Student: The target is a bacterial 6-carboxy-5,6,7,8-tetrahydropterin synthase: MGVYEVIVSSRFSARHGVALPGGVMEEPHEHVWVITASFRADELDENGFVIDFTKVQKALNEIVAELEGNDLNKLLANQNGSATAECLAEYLAGKLSQRVGRDVYYVRVSEAPGCSAAFYPTGEGT
The starting antibody Fv is: VH: EVQLQQSGPELVKPGASVKISCKASGYNFTDSDINWMKQSPEKSLEWIGEIDADDGEITDNQKFKAKATLTVDKSSSTAYMQLKSLTSEDSAVYYCARSDEGYWGQGTSVTVSS VL: DIVLTQSPASLAVSLGQRATISCRASESVKGKSINFVQWYQQKPGQPPKVLIYAGSMLQSGVPARFSGSGSGTDFSLNIHPVEEDDIAMYFCQQSKKKPWTFGGGTKLEIK

The predicted pose of the binder on its target:
Amino acid sequence: MGVYEVIVSSRFSARHGVALPGGVMEEPHEHVWVITASFRADELDENGFVIDFTKVQKALNEIVAELEGNDLNKLLANQNGSATAECLAEYLAGKLSQRVGRDVYYVRVSEAPGCSAAFYPTGEGT
Amino acid sequence: EVQLQQSGPELVKPGASVKISCKASGYNFTDSDINWMKQSPEKSLEWIGEIDADDGEITDNQKFKAKATLTVDKSSSTAYMQLKSLTSEDSAVYYCARSDEGYWGQGTSVTVSS
Amino acid sequence: DIVLTQSPASLAVSLGQRATISCRASESVKGKSINFVQWYQQKPGQPPKVLIYAGSMLQSGVPARFSGSGSGTDFSLNIHPVEEDDIAMYFCQQSKKKPWTFGGGTKLEIK
Repeated sequence: MGVYEVIVSSRFSARHGVALPGGVMEEPHEHVWVITASFRADELDENGFVIDFTKVQKALNEIVAELEGNDLNKLLANQNGSATAECLAEYLAGKLSQRVGRDVYYVRVSEAPGCSAAFYPTGEGT
Repeated sequence: EVQLQQSGPELVKPGASVKISCKASGYNFTDSDINWMKQSPEKSLEWIGEIDADDGEITDNQKFKAKATLTVDKSSSTAYMQLKSLTSEDSAVYYCARSDEGYWGQGTSVTVSS
Repeated sequence: DIVLTQSPASLAVSLGQRATISCRASESVKGKSINFVQWYQQKPGQPPKVLIYAGSMLQSGVPARFSGSGSGTDFSLNIHPVEEDDIAMYFCQQSKKKPWTFGGGTKLEIK
């Protein structure tokens, strides 16, 4: 039995810093963040879609625009974690799911080529 | 900074129509839907509908389908809601909000008096 | 339409104590794992401000003394410790099924 998947992506520039050894917070520095989001379905809808990825893309772009040019440590200061890629992935998964009214399968966040963190709201990789 | 600026208060007679404006700034207007809500003094918030700011596609609450007409003007980054055949039950504060309820206009008070 | 029932309608809490507001949905507002419930704060003369989205996730810029919990049909907003700035109306909202609907609201006062 196959599974269909729709993937959208977006990017934004923002600053962050993480805790360094010795308890000192790193100076905030600029990154280009690449965001990838996935939706899955076992069956397509009446129009042959998993989800309308044009609407999903608009929603993702709106959400990342709220982050553009900001200091993520300050913007997300009310979170218990630092502004890590893992924390950002979880934040975006909740936001995007709420915005489109349907669970994402995952959100993946990359701050450097070849390095990414992902959050799976269902807790499974299927 | 994202802002949604609504038109000012309206005092109107029963049977009249009113058109409320919602001017967006600080973001790309066509990237988001605009939602409209009604809040009367004795009632909770009610969702009226949403309009895609790019193509004008509307999803509305059936309760308001005959009452409210939603439009957008992309060139001025402005969404509009027209309320027609007003009665005292339409007296409320009306809000526009960007798709995720994160950015709301300041509200427009509509008072229908006999 | 999904009906959201909030309780209590009014709540008086001492500074520094815990306020708990309940919201019950007439049918599940949970997807596979995400609860499609938001919580709003509304001060007099102002539009609502989102505090919690997706049932339990804090909106950016909202103090950690606000928290959301619950799943499926039963949800709570907790405020601890309560501060004077928290005097407001609070609403739950579901975004699982259109038309989107709101709870009747809860007025929080300091006693």
How does it sit?

Tutor: The structures and binding effects here are computed estimates, untested by experiment. Numbering runs sequentially along each chain. VH meets a charged helix: its Asp52 and Glu57 pair with target Lys55, and its Arg98 with target Glu62 and Glu66. VL lays CDR-L1 against target Ser97, Gln98, Asp103 and Pro121, while its framework Tyr53 and CDR-L2 cover the helix spanning target Glu90 to Gln98.

Student: In VL p.Phe36Tyr/p.Tyr53Arg, Phe36 starts against target Ser97, Gln98 and Gly101 to Asp103. Tyr53 lies on target Tyr91, Gly94, Lys95 and Gln98, hydrogen-bonding to the Tyr91 backbone. Would this variant outcompete the starting design?

Tutor: No, it is predicted to lose badly, and no reliable pose emerges. Arginine may be unwelcome beside target Lys95, but the two mutations cannot be separated here.

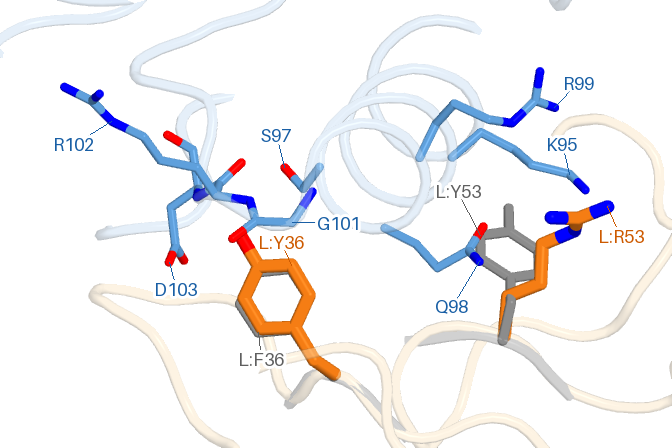
VL p.Phe36Tyr/p.Tyr53Arg overlaid on the starting pose near target Lys95, Gln98 and Asp103, with old side chains gray, new ones orange and target residues blue. Here and below, any dashes link polar atoms that lie close in one sampled model; the description keeps to bonds found in a majority of the models.

Student: VH Asp31 grazes target Lys58 and Glu62, and VL Gln38 rests on target Gln98. Does VH p.Asp31Tyr/VL p.Gln38Glu weaken binding?

Tutor: Yes, the prediction is weaker binding. The pose is too uncertain to show why, so the starting design remains the baseline.

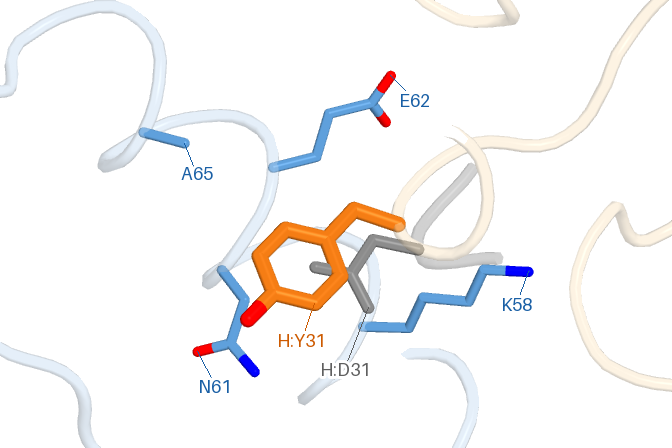
VH p.Asp31Tyr near target Lys58, Asn61 and Glu62.

Student: VL Lys32 hydrogen-bonds through its backbone to target Asp103, which VL Phe36 also touches. Should VL p.Lys32Glu/p.Phe36Tyr go into affinity maturation?

Tutor: Yes, it is predicted to boost binding and becomes the baseline. Tyr36 keeps most of the packing and adds hydrogen bonds to target Asp103 and the Arg102 and Asp103 backbone. Glu32 keeps the backbone bond, despite bringing like charges together. The new hydroxyl is a plausible, though unisolated, cause, which casts suspicion on Arg53 in the first variant.

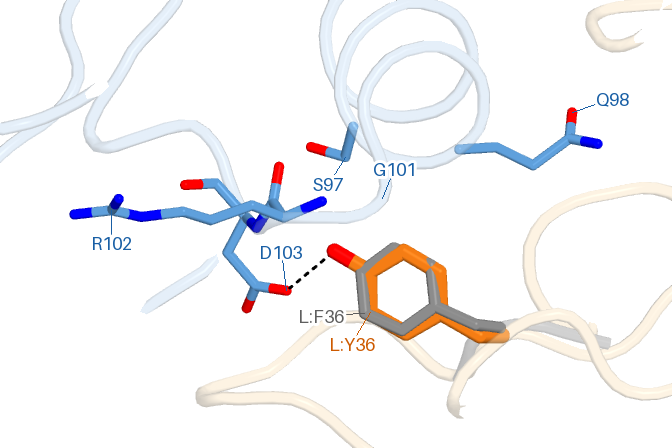
VL p.Phe36Tyr with target Gln98, Arg102 and Asp103.

Student: VL Gln59 hydrogen-bonds to target Lys95. Does VL p.Gln59Glu gain or lose affinity?

Tutor: Neither; predicted affinity is conserved, and the baseline stays. A salt bridge replaces the hydrogen bond, perhaps only repaying the cost of drawing a charge away from water.

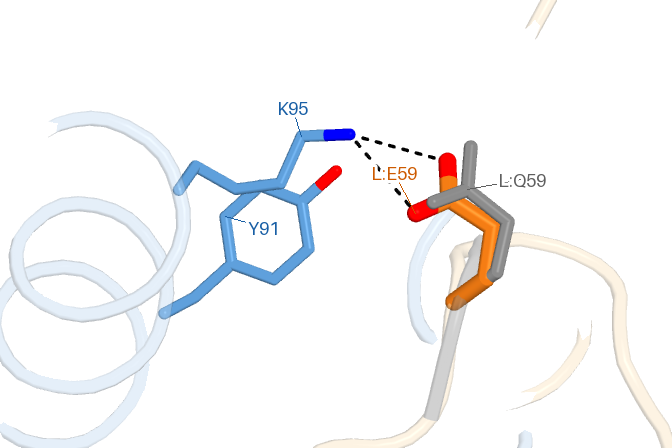
VL p.Gln59Glu with target Tyr91 and Lys95.

Student: In CDR-L3, Ser95 brushes target Gln98 and Trp100 has no lasting contact. VL p.Ser95Gly/p.Trp100Phe would impair recognition: true?

Tutor: Not true; predicted recognition improves, and both are carried forward. Neither new residue holds the target, but VH Ser99 gains a hydrogen bond to target Glu62, and VH Asp52 and Tyr103 regain contacts with target Lys58 and Glu66. The effect may be indirect, through how VL and VH fit together.

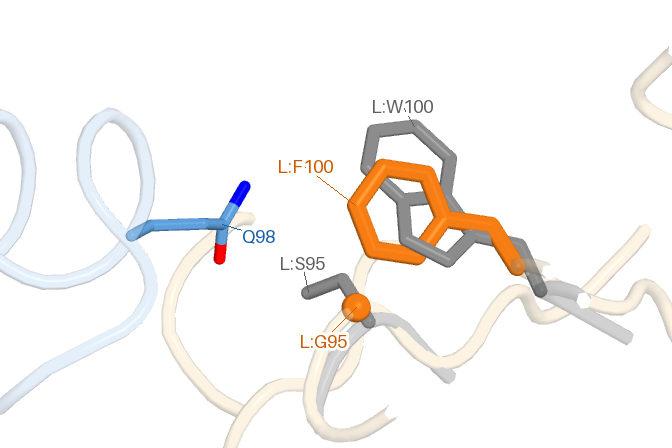
VL p.Ser95Gly/p.Trp100Phe with target Gln98.

Student: VL Leu58 has no steady target contact in this baseline. Would VL p.Leu58Gly outcompete it?

Tutor: Plausibly not; the two are predicted to be evenly matched, so Leu58 stays. Gly58 makes a backbone hydrogen bond to target Gln79, and nearby VL residues reach target Leu75 and Asn78. The leucine side chain seems dispensable here.

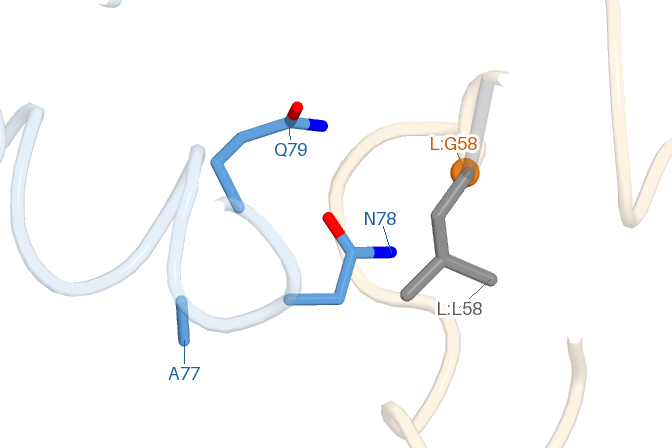
VL p.Leu58Gly beside target Ala77, Asn78 and Gln79.

Student: VL Ser60 sits against target Leu75. Does VL p.Ser60Asp weaken binding?

Tutor: Yes, in the model it does. Asp60 still touches Leu75 and hydrogen-bonds to target Tyr91, but VL Tyr53 loses its hold on that tyrosine. The new contact probably displaces a more useful one, while placing a charge beside a hydrophobic residue.

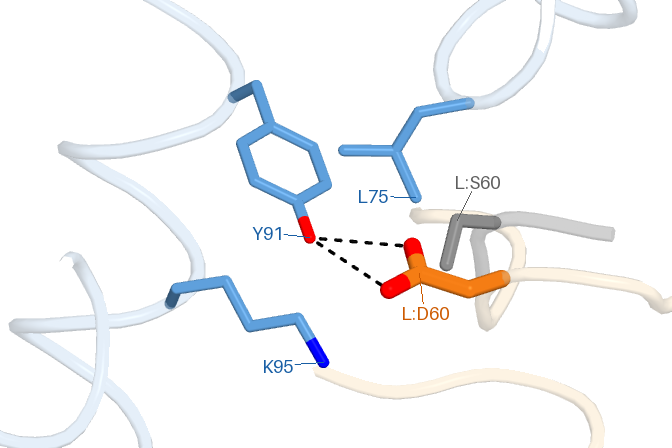
VL p.Ser60Asp with target Leu75, Tyr91 and Lys95.

Student: VL Tyr53 covers target Tyr91, Gly94 and Lys95 and bonds to the Tyr91 backbone. Should VL p.Tyr53Glu go into maturation?

Tutor: No, it is expected to undermine binding. Glu53 forms a salt bridge with target Lys95 and touches Gln98, but leaves Tyr91 and Gly94. A charge pair apparently cannot replace a ring lying on the helix.

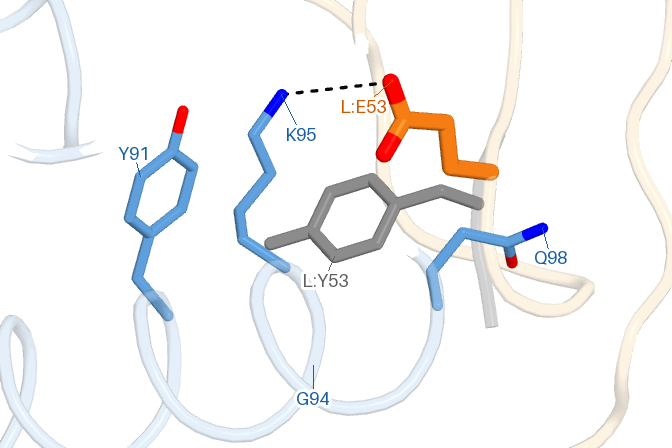
VL p.Tyr53Glu with target Tyr91, Gly94, Lys95 and Gln98.

Student: From the same tyrosine and contacts, does VL p.Tyr53Phe gain or lose affinity?

Tutor: It gains predicted affinity and becomes the baseline. Phe53 keeps the packing on target Tyr91, Gly94 and Lys95 without the hydrogen bond. Glycine leaves room for a flat ring, and the hydroxyl may have cost more to bury than its bond returned.

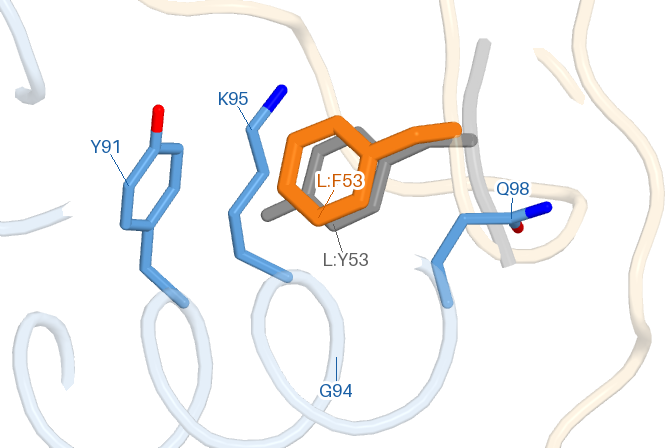
VL p.Tyr53Phe with target Tyr91, Gly94 and Lys95.

Student: VH Tyr103 touches and hydrogen-bonds to target Glu66, and VL Phe53 has the packing just described. VH p.Tyr103Phe/VL p.Phe53Leu would impair recognition: true?

Tutor: True, according to the prediction. Phe103, lacking the hydroxyl, hardly reaches target Glu66, and Leu53 slips from target Tyr91 and Gly94 toward Gln98, retaining Lys95. Either loss could be responsible.

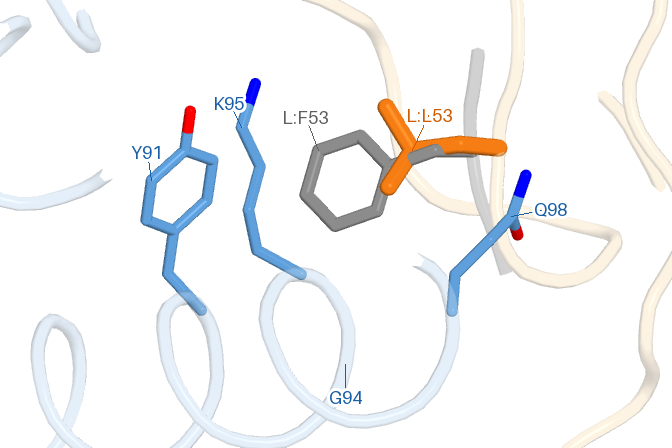
VL p.Phe53Leu with target Tyr91, Gly94, Lys95 and Gln98.

Student: VH p.Asp31Glu/VL p.Phe53His changes that ring on target Tyr91, Gly94 and Lys95, plus the aspartate skimming target Lys58 and Glu62. Would it outcompete the baseline?

Tutor: No, it is expected to lose. Glu31 remains peripheral. His53 keeps the packing and restores the bond to the target Tyr91 backbone, while VL Gln59 loses its bond to target Lys95. A smaller, more polar ring may suit this patch less, though Glu31 could contribute.

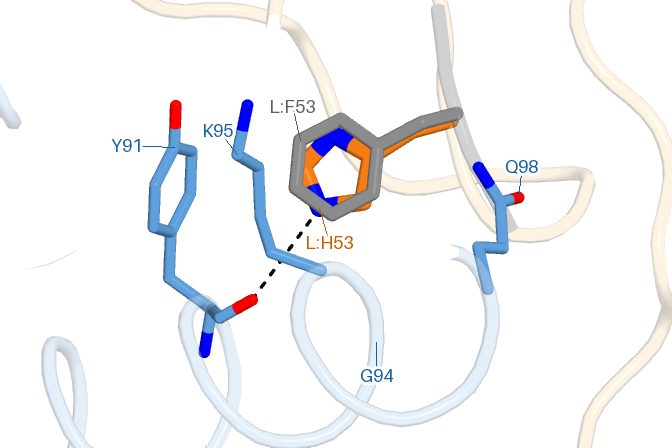
VL p.Phe53His with target Tyr91, Gly94 and Lys95.

Student: VL Ile34 touches target Ser97, Asp103 and Pro121, with a backbone bond to Asp103, and VH Asp31 still skims target Lys58 and Glu62. Does VH p.Asp31Gly/VL p.Ile34Phe weaken binding?

Tutor: No, predicted binding looks unaffected, and neither is kept. Gly31 stays marginal, while Phe34 preserves the old contacts and adds target Ala93 and Gly94. There seems to be room for a ring, without evident benefit in this pairing.

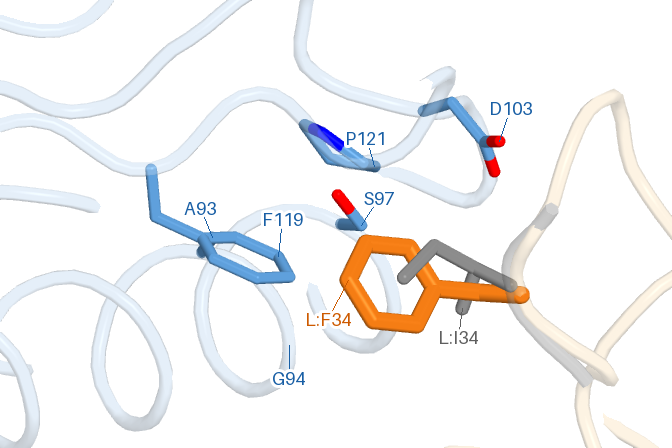
VL p.Ile34Phe with target Ala93, Gly94, Ser97, Asp103 and Pro121.

Student: In the current model, VL Leu58 rests on target Asn78 and makes a backbone bond to Gln79, while VL Phe53 covers its usual patch. Should VL p.Phe53Trp/p.Leu58His go into maturation?

Tutor: No, it is predicted to undermine binding. Trp53 extends the packing to target Gln98, but His58 loses contact, and VH gives up bonds to target Lys55, Glu62 and Glu66. The bulkier ring may shift the whole Fv, though histidine could share the blame.

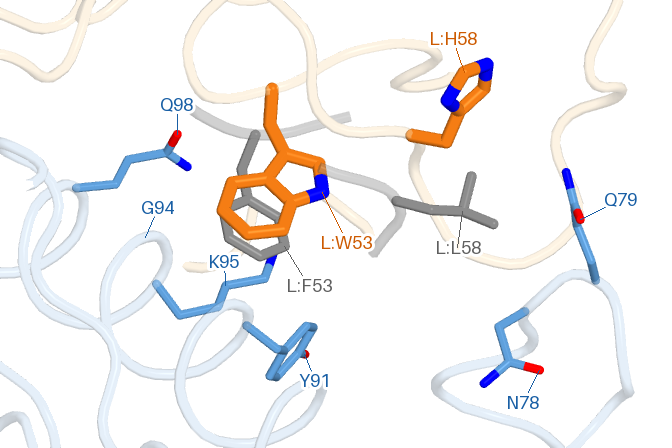
VL p.Phe53Trp/p.Leu58His with target Asn78, Gln79, Tyr91, Lys95 and Gln98.

Student: VL Val37 only brushes target Gln98. Does VL p.Val37Arg gain or lose affinity?

Tutor: It loses predicted affinity. Arg37 is just as marginal, and VH Tyr103 loses its bond to target Glu66. Local contacts do not explain this; a long, charged side chain may disturb the base of CDR-L1.

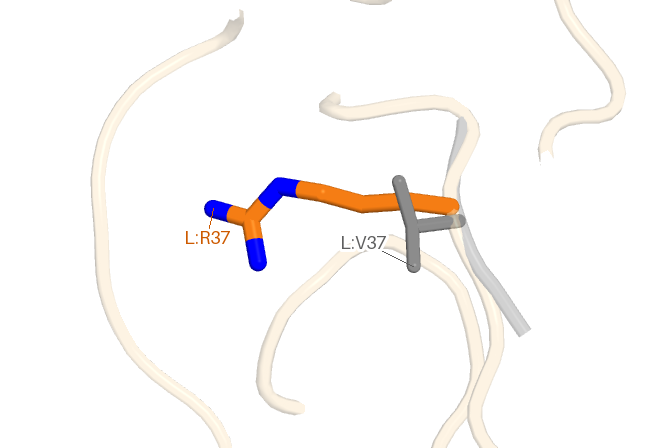
VL p.Val37Arg, with no target residue near enough to draw.

Student: VL Met57 lies against target Glu90 and Tyr91, and VL Gln59 hydrogen-bonds to target Lys95. VL p.Met57Tyr/p.Gln59Glu would impair recognition: true?

Tutor: Not true; predicted recognition improves, making this the baseline. Tyr57 packs on target Glu90 and Gly94 and hydrogen-bonds to Glu90, while Glu59 pairs with target Lys95. Since p.Gln59Glu alone was neutral on an earlier baseline, tyrosine is the likelier contributor, although the two may cooperate.

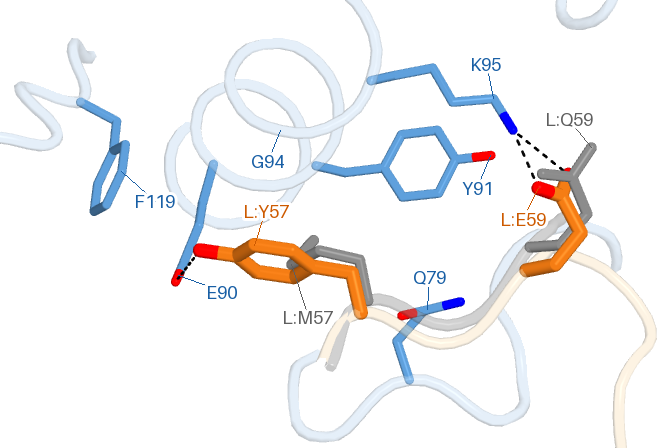
VL p.Met57Tyr/p.Gln59Glu with target Glu90, Tyr91, Gly94 and Lys95.

Student: VH Arg98 forms salt bridges with target Glu62 and Glu66. Would VH p.Arg98Leu outcompete the baseline?

Tutor: No, the model has it losing. Leu98 scarcely reaches Glu62, both bridges vanish, and VH Ser32 and Tyr103 lose their bonds to the same glutamates. Arginine probably anchors this polar network by countering their charge.

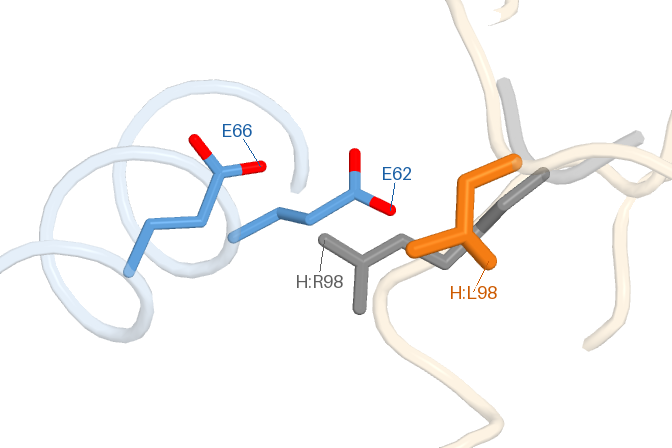
VH p.Arg98Leu with target Glu62 and Glu66.

Student: VH Thr30 grazes target Lys58, and VL Phe53 still covers target Tyr91, Gly94 and Lys95. Does VH p.Thr30Pro/VL p.Phe53Leu weaken binding?

Tutor: Yes, predicted binding is far weaker. Pro30 makes a backbone bond to target Lys58, but VH Asp54 and Asp55 lose contacts with target Lys58 and Lys55, respectively. Leu53 touches only target Lys95. Both leucine variants lose ring packing, a likely shared cost, and proline may add strain in CDR-H1.

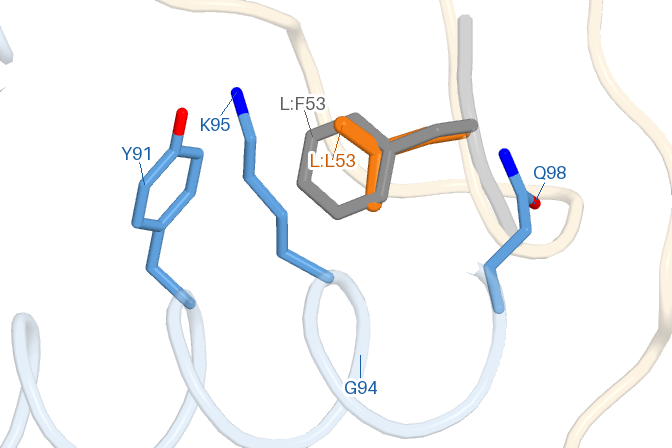
VL p.Phe53Leu with target Tyr91, Gly94, Lys95 and Gln98.

Student: Which design comes out best overall?

Tutor: It keeps the original VH and carries VL p.Lys32Glu/p.Phe36Tyr/p.Tyr53Phe/p.Met57Tyr/p.Gln59Glu/p.Ser95Gly/p.Trp100Phe. It is predicted to bind far better than the start, with a confidently modeled interface.
Its sequence is: VH: EVQLQQSGPELVKPGASVKISCKASGYNFTDSDINWMKQSPEKSLEWIGEIDADDGEITDNQKFKAKATLTVDKSSSTAYMQLKSLTSEDSAVYYCARSDEGYWGQGTSVTVSS VL: DIVLTQSPASLAVSLGQRATISCRASESVKGESINYVQWYQQKPGQPPKVLIFAGSYLESGVPARFSGSGSGTDFSLNIHPVEEDDIAMYFCQQGKKKPFTFGGGTKLEIK

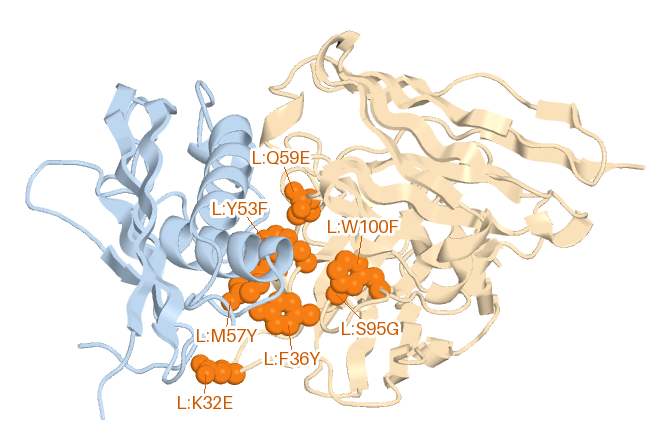
The whole final complex, with the target pale blue, the binder pale orange and side chains that differ from the start as orange spheres.

Student: So what does this target want from a binder?

Tutor: The predictions favor aromatic rings along the target helix from Glu90 to Gln98 and the loop after it. VL position 53 does best with phenylalanine over target Tyr91, Gly94 and Lys95. Tyrosine appears to suit VL 36 and 57, where a hydroxyl can reach target Asp103 or Glu90, though each arrives with a partner mutation. Backbone bonds from VL 32 to 34 also hold target Asp103, and the smaller VL Gly95 and Phe100 are favored as a pair.

On the charged helix, the models favor keeping VH Arg98 against target Glu62 and Glu66, supported by VH Ser32, Ser99 and Tyr103, with acidic CDR-H2 residues facing target Lys55 and Lys58.

They disfavor glutamate at VL 53, and variants carrying arginine, leucine, histidine or tryptophan there also fare worse. Avoid aspartate at VL 60, arginine at VL 37 and leucine at VH 98. An added salt bridge or hydrogen bond is no assurance of better predicted binding, especially when it costs ring packing.